# Designing a minibinder against a pyridoxamine 5'-phosphate oxidase domain protein

The target is a pyridoxamine 5'-phosphate oxidase N-terminal domain-containing protein from the Terrabacteria group.

Target sequence: MTVPDESTPFGAQVARRLADEHVIWLTTLGADGTPQPNPVWFLWQDSTFLIYTMPAAKRLAHLARNPRVALNFNSTDTGGEVAVFTGTARVGEPVSAETVADYVRKYTQGFVDIKMTEDEFFQTYSTPIHITPDRLRGF

Starting binder: SLTSEETINLIENLMYEFQKDPEFKGPMKKLILLYGEIDFDDLDSEFSRELMAQMLRILEGMAERAAQ

This is the structural model for those sequences.
Amino acid sequence: MTVPDESTPFGAQVARRLADEHVIWLTTLGADGTPQPNPVWFLWQDSTFLIYTMPAAKRLAHLARNPRVALNFNSTDTGGEVAVFTGTARVGEPVSAETVADYVRKYTQGFVDIKMTEDEFFQTYSTPIHITPDRLRGF
Amino acid sequence: SLTSEETINLIENLMYEFQKDPEFKGPMKKLILLYGEIDFDDLDSEFSRELMAQMLRILEGMAERAAQ
Repeated sequence: MTVPDESTPFGAQVARRLADEHVIWLTTLGADGTPQPNPVWFLWQDSTFLIYTMPAAKRLAHLARNPRVALNFNSTDTGGEVAVFTGTARVGEPVSAETVADYVRKYTQGFVDIKMTEDEFFQTYSTPIHITPDRLRGF
Repeated sequence: SLTSEETINLIENLMYEFQKDPEFKGPMKKLILLYGEIDFDDLDSEFSRELMAQMLRILEGMAERAAQ
């Protein structure tokens, strides 16, 4: 089962958002089960989200306890353009040089905007998280 | 000194004030990334306090630029 299903107009639109949008909300579950949504940069490739985080970030402890996550884009101000994924995270798996280059290409302007070189960024946000979605819902 | 809860509230209020100003679009993107790393379950951790201190330094620089 492929998510998004690009044979539908909704799935094709979501695929364009995955390619073009720079920020998605990632929700992990805190130690007491409280959902913790946070905005993150991501690369969508090979039906997988790639997110880099700081190695001391508490979201890594959240994922070690429960690897189930939700991801969602912003809606419009009236609640349209909904796209919500659920999936499973894997932490720390190596990222190929080709995929790293694709991530850098997506965020070249982002690195300039935050005044970090790519080396500085990856030294700070050095832990990859891979998320494989199992469901997409929205309209 | 401020509690961690008071500190994050100050940060959020300042980000609200600056978020629509195009002059600060770059530093706002950095603040947003740092904000996404905060563990709101544990604002008192050394990691969270160091992140918030970094964010306040960025916000102070923005406020100085705005005052000029």

All structures and outcomes here are computed, so they describe predicted interface quality without support from experiment.

## The binder's second and third helices

The first step makes G36→P in helix 2 of the binder, and the variant ranks lower than the starting design, our initial baseline. Neither has a reliable placement on the target, so contacts cannot explain the difference. Proline lacks a backbone NH and may distort the helix.

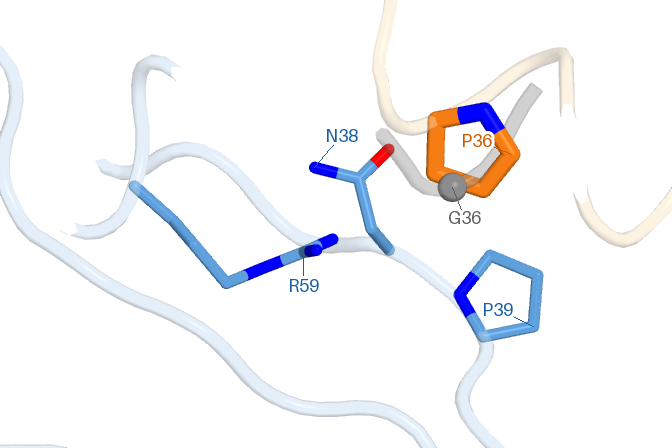
G36→P near target N38, P39 and R59, with the old side chain in gray, the new one in orange and target residues in blue. In every panel, a dashed line is a polar contact in that particular model; some don't hold up in repeat predictions, and the text doesn't count them.

Pairing E37→M in helix 2 with F47→W in helix 3 is predicted to be deleterious. One mutation removes a negative charge and the other enlarges an aromatic ring. The binding mode remains uncertain, and their effects cannot be separated.

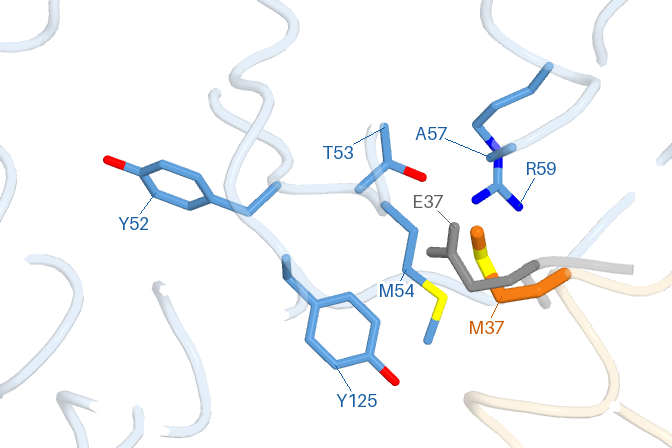
E37→M with target T53, M54, R59 and Y125.

With L33→I in helix 2, the design ranks lower. Isoleucine branches close to the backbone and generally suits a helix less well than leucine, a possible cause, though there are no dependable contacts to examine.

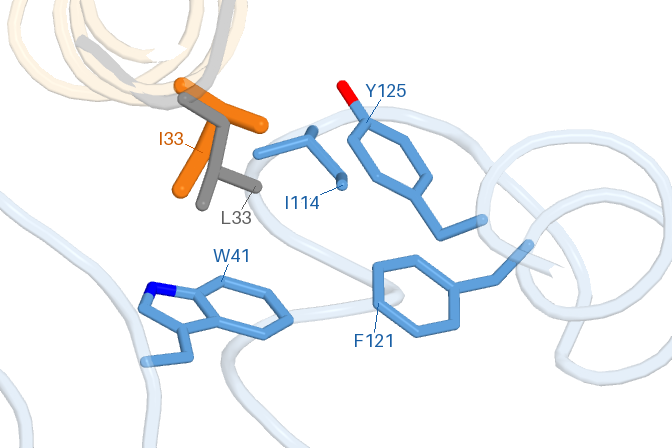
L33→I beside target W41, I114, F121 and Y125.

L33→F, at the same position, is also predicted to be deleterious, and the binder's placement is still unresolved. Both replacements are hydrophobic, which suggests that leucine's particular shape matters. The starting sequence remains the baseline.

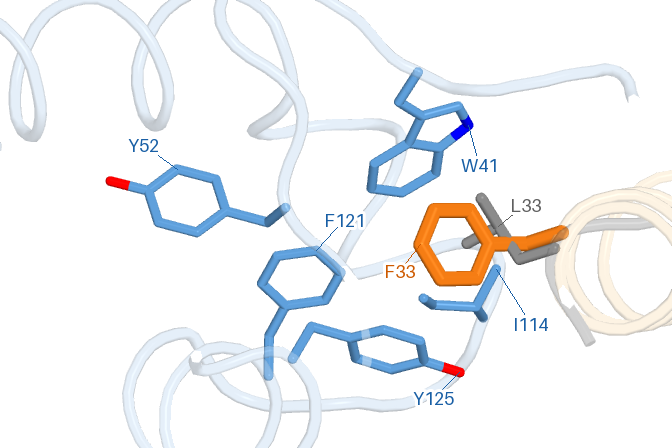
L33→F among target W41, Y52, I114, F121 and Y125.

The next step makes F47→H in helix 3, and the modelled interface improves. The binder now takes up a well-defined position, with H47 resting against target loop residues M54, A56 and A57. A smaller, more polar ring may suit this loop better, although there are no trustworthy F47 contacts for comparison. This variant becomes the baseline.

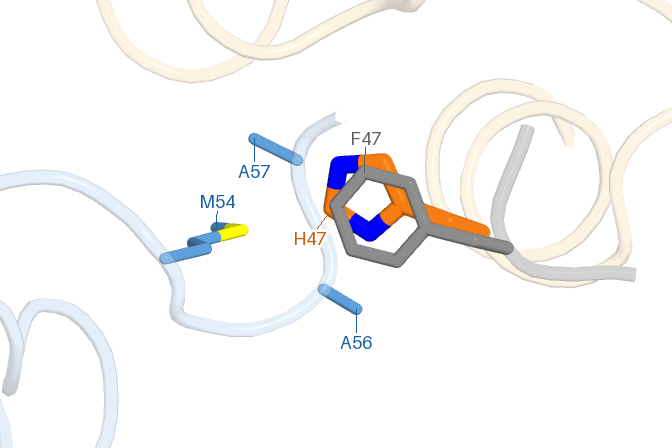
F47→H with target M54, A56 and A57.

## The patch around target D113

G26→A, in binder helix 2, is predicted to be beneficial. Glycine only grazes D113, which lies in a target helix, whereas alanine sits against it. The added methyl group plausibly supplies contact surface while steadying the binder's helix. A26 is carried forward.

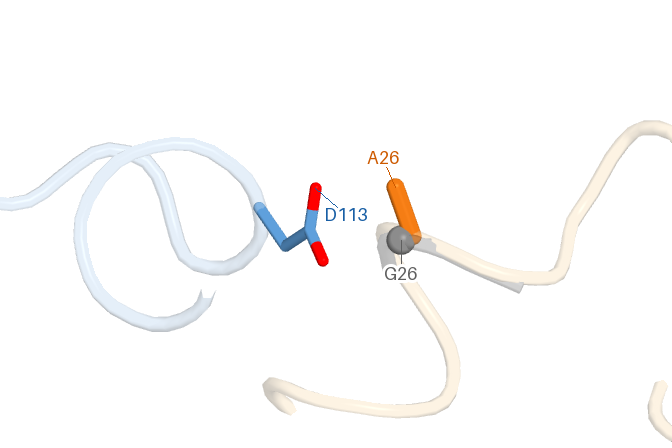
G26→A next to target D113.

One helical turn along, K29→T ranks higher and joins the baseline. Lysine lies against target D113 and forms a salt bridge with it. Threonine gives up that bridge but touches both D113 and its neighbour I114. A compact side chain reaching a hydrophobic residue may be worth more here than an ion pair on a long, flexible one.

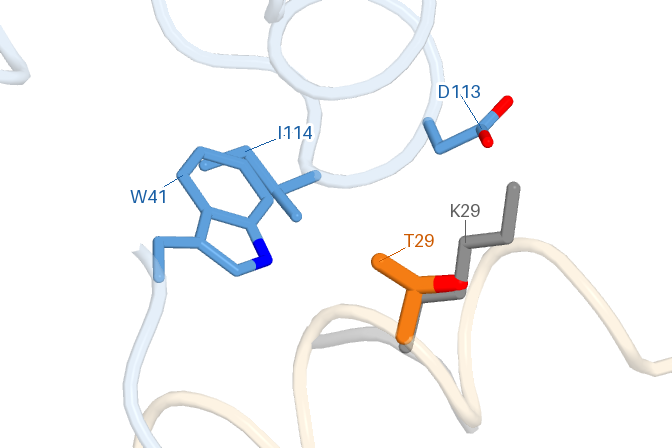
K29→T with target W41, D113 and I114.

Back at binder position 26, A26→S makes the modelled interface deteriorate. Serine keeps the contact with target D113 and even adds a hydrogen bond to its backbone. That bond may fail to repay the cost of taking a hydroxyl out of water, or serine's weaker preference for helices. Alanine stays.

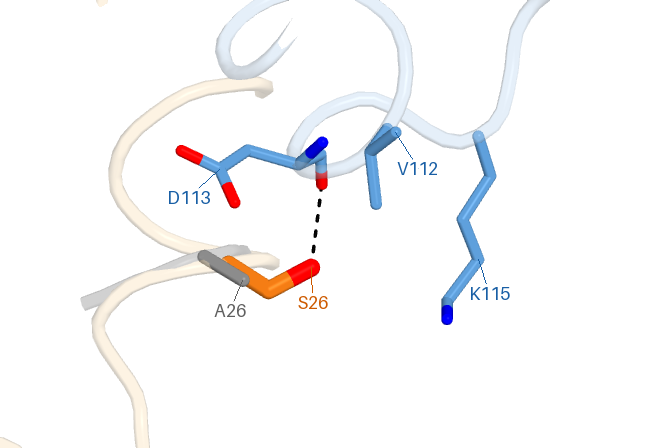
A26→S alongside target V112, D113 and K115.

## The binder's acidic loop and the helix before it

D41→E, in the loop between binder helices 2 and 3, ranks far lower. Aspartate lies against target Q36 and hydrogen-bonds to target H62. Glutamate keeps the hydrogen bond, but trades Q36 for target G30 and brings its negative charge close to target D32.

Elsewhere, binder L33 shifts from target Y125 to I114, binder Y35 leaves target P39, and binder D39 loses its hydrogen bond to the backbone of target K58. One extra methylene seems to introduce charge repulsion and unsettle the wider interface. The baseline keeps D41.

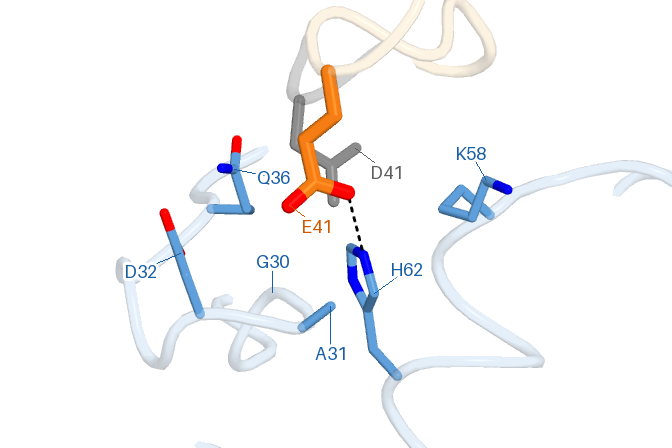
D41→E with target G30, D32, Q36 and H62.

In the same loop, D39→L is predicted to be strongly deleterious. Aspartate contacts target K58 and hydrogen-bonds to its backbone. Leucine's side chain cannot make that bond, and the variant can no longer be placed reliably on the target. D39, which is retained, probably serves as a polar anchor.

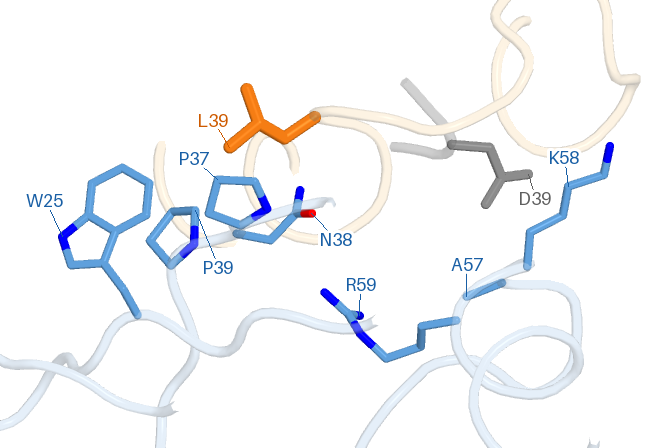
D39→L overlaid on the earlier design's pose, near target N38, P39, K58 and R59.

With A26→N in helix 2, the design ranks lower. Asparagine still meets target D113, but binder T29 loses its own contact with that residue, perhaps because the larger side chain crowds it out. Alanine stays, having outranked glycine, serine and asparagine, a pattern consistent with a preference for a small, nonpolar helix former.

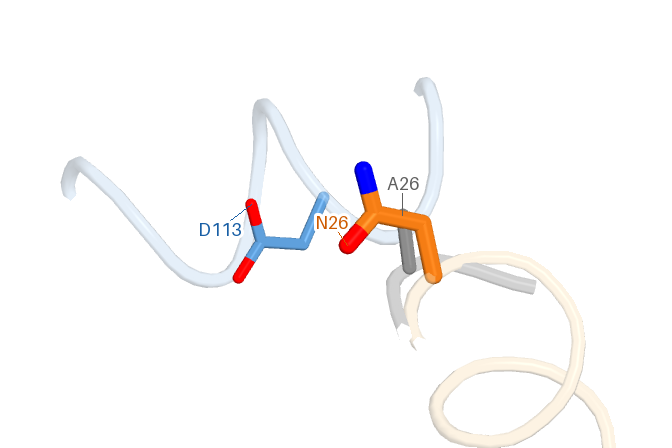
A26→N beside target D113.

## Binder helix 1 and the surface around target P39

This step combines Y16→E in helix 1 with I32→V in helix 2, and the modelled interface improves. Binder position 16 has no consistent contact with the target before or after. At position 32, isoleucine only brushes target P39, while the shorter valine settles against it. A closer fit is a plausible explanation, but E16 could act through the binder's fold or charge, and neither mutation is tested alone. Both enter the baseline.

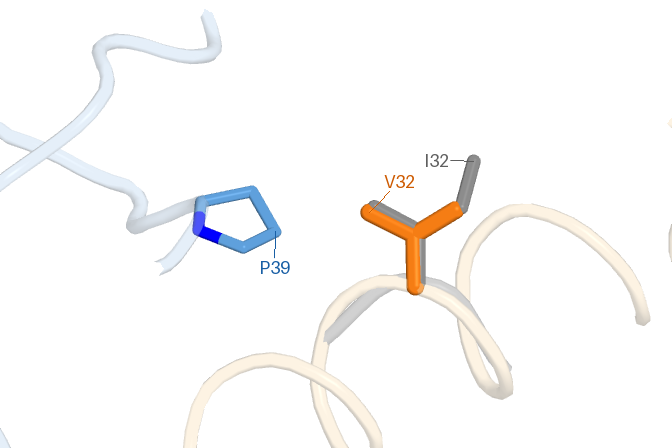
I32→V with target P39.

T7→S, in helix 1, is predicted to be neutral. Neither residue engages the target in any sustained way, so losing a methyl group here would be expected to matter little. The baseline keeps T7.

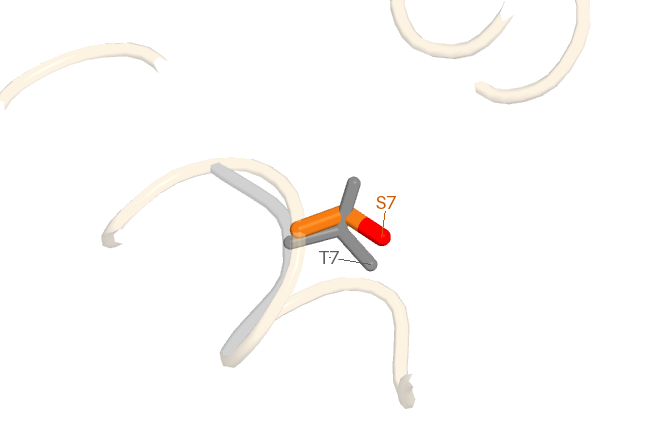
T7→S, with no target residue near enough to be drawn.

After Y35→F in helix 2, the modelled interface is essentially unchanged. Either ring lies against target P39, a common pairing of an aromatic side chain with proline. The ring appears to provide the contact, with little help from the hydroxyl. The mutation is not carried forward.

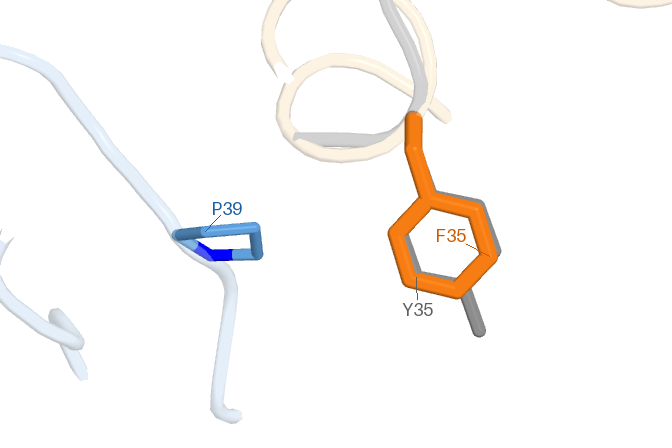
Y35→F next to target P39.

## Charged side chains in and beyond binder helix 2

K30→E and E37→R together reverse two charges in helix 2, and the modelled interface deteriorates sharply. In the baseline, binder K30 leans on target I114. Binder E37 nestles among target T53, M54 and Y125, hydrogen-bonds to T53 and the M54 backbone, and forms a salt bridge with target R59.

The variant has no dependable binding mode and is dropped. Arginine at position 37 would likely dismantle that network and repel R59, but K30→E may share the responsibility.

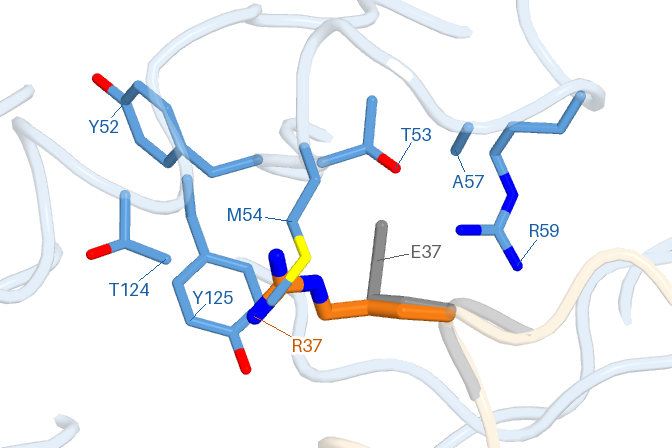
E37→R superimposed on the earlier design's pose, with target T53, M54, R59 and Y125.

D41→L, in the binder loop, ranks lower and is not adopted. Leucine keeps the contact with target Q36, adds one with target T34, and makes a backbone hydrogen bond to Q36. Further backbone hydrogen bonds link binder G36 and I38 to target N38, and binder F40 to target Q36. The hydrogen bond to target H62 is lost, however, and this may outweigh the gains. A longer inventory of contacts does not guarantee a better prediction.

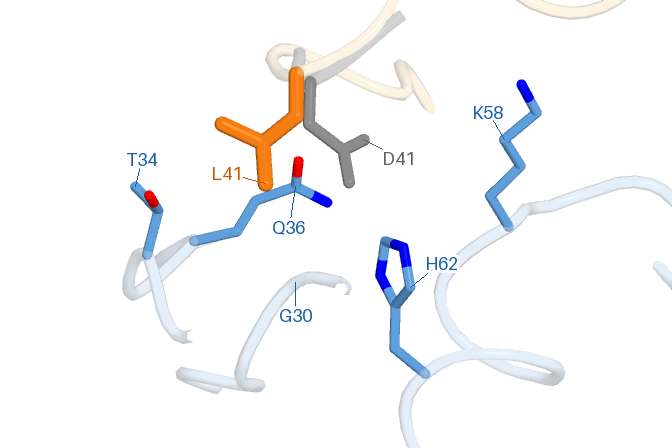
D41→L with target T34, Q36 and H62.

## The interface as a whole

The best design carries Y16→E, G26→A, K29→T, I32→V and F47→H. It ranks far higher than the start, and its interface is predicted with confidence.

Final binder: SLTSEETINLIENLMEEFQKDPEFKAPMTKLVLLYGEIDFDDLDSEHSRELMAQMLRILEGMAERAAQ

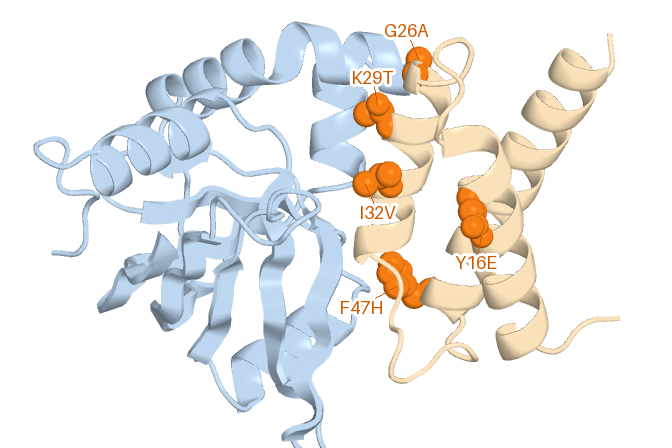
The final complex, with the target in pale blue, the binder in pale orange and side chains that differ from the start as orange spheres.

The predictions favor acidic binder residues facing the target's K58, R59 and H62. Binder E37 ties target T53, M54 and R59 together. Binder D39 bonds to the backbone of target K58, while binder D42, never varied, forms a salt bridge with that lysine. At binder position 41, the short aspartate is preferred: it reaches target H62 without glutamate's close approach to target D32.

Around this polar centre, the predictions favor closely fitting side chains of modest size. Binder A26 and T29, together with K30, cover target D113 and I114. Binder V32 and an aromatic ring at position 35, either tyrosine or phenylalanine, meet target P39, while binder L33 lies against target W41 and Y125. In helix 3, histidine is preferred to phenylalanine at position 47, against target M54, A56 and A57, and binder L51 also touches M54.

The changes to avoid most, by these predictions, are lengthening D41 to glutamate, replacing D39 with leucine, and reversing the charges of K30 and E37 together. Serine or asparagine at binder position 26 and leucine at 41 are also disfavored. So are proline at 36 and isoleucine or phenylalanine at 33, although that evidence comes from designs whose placement on the target is uncertain.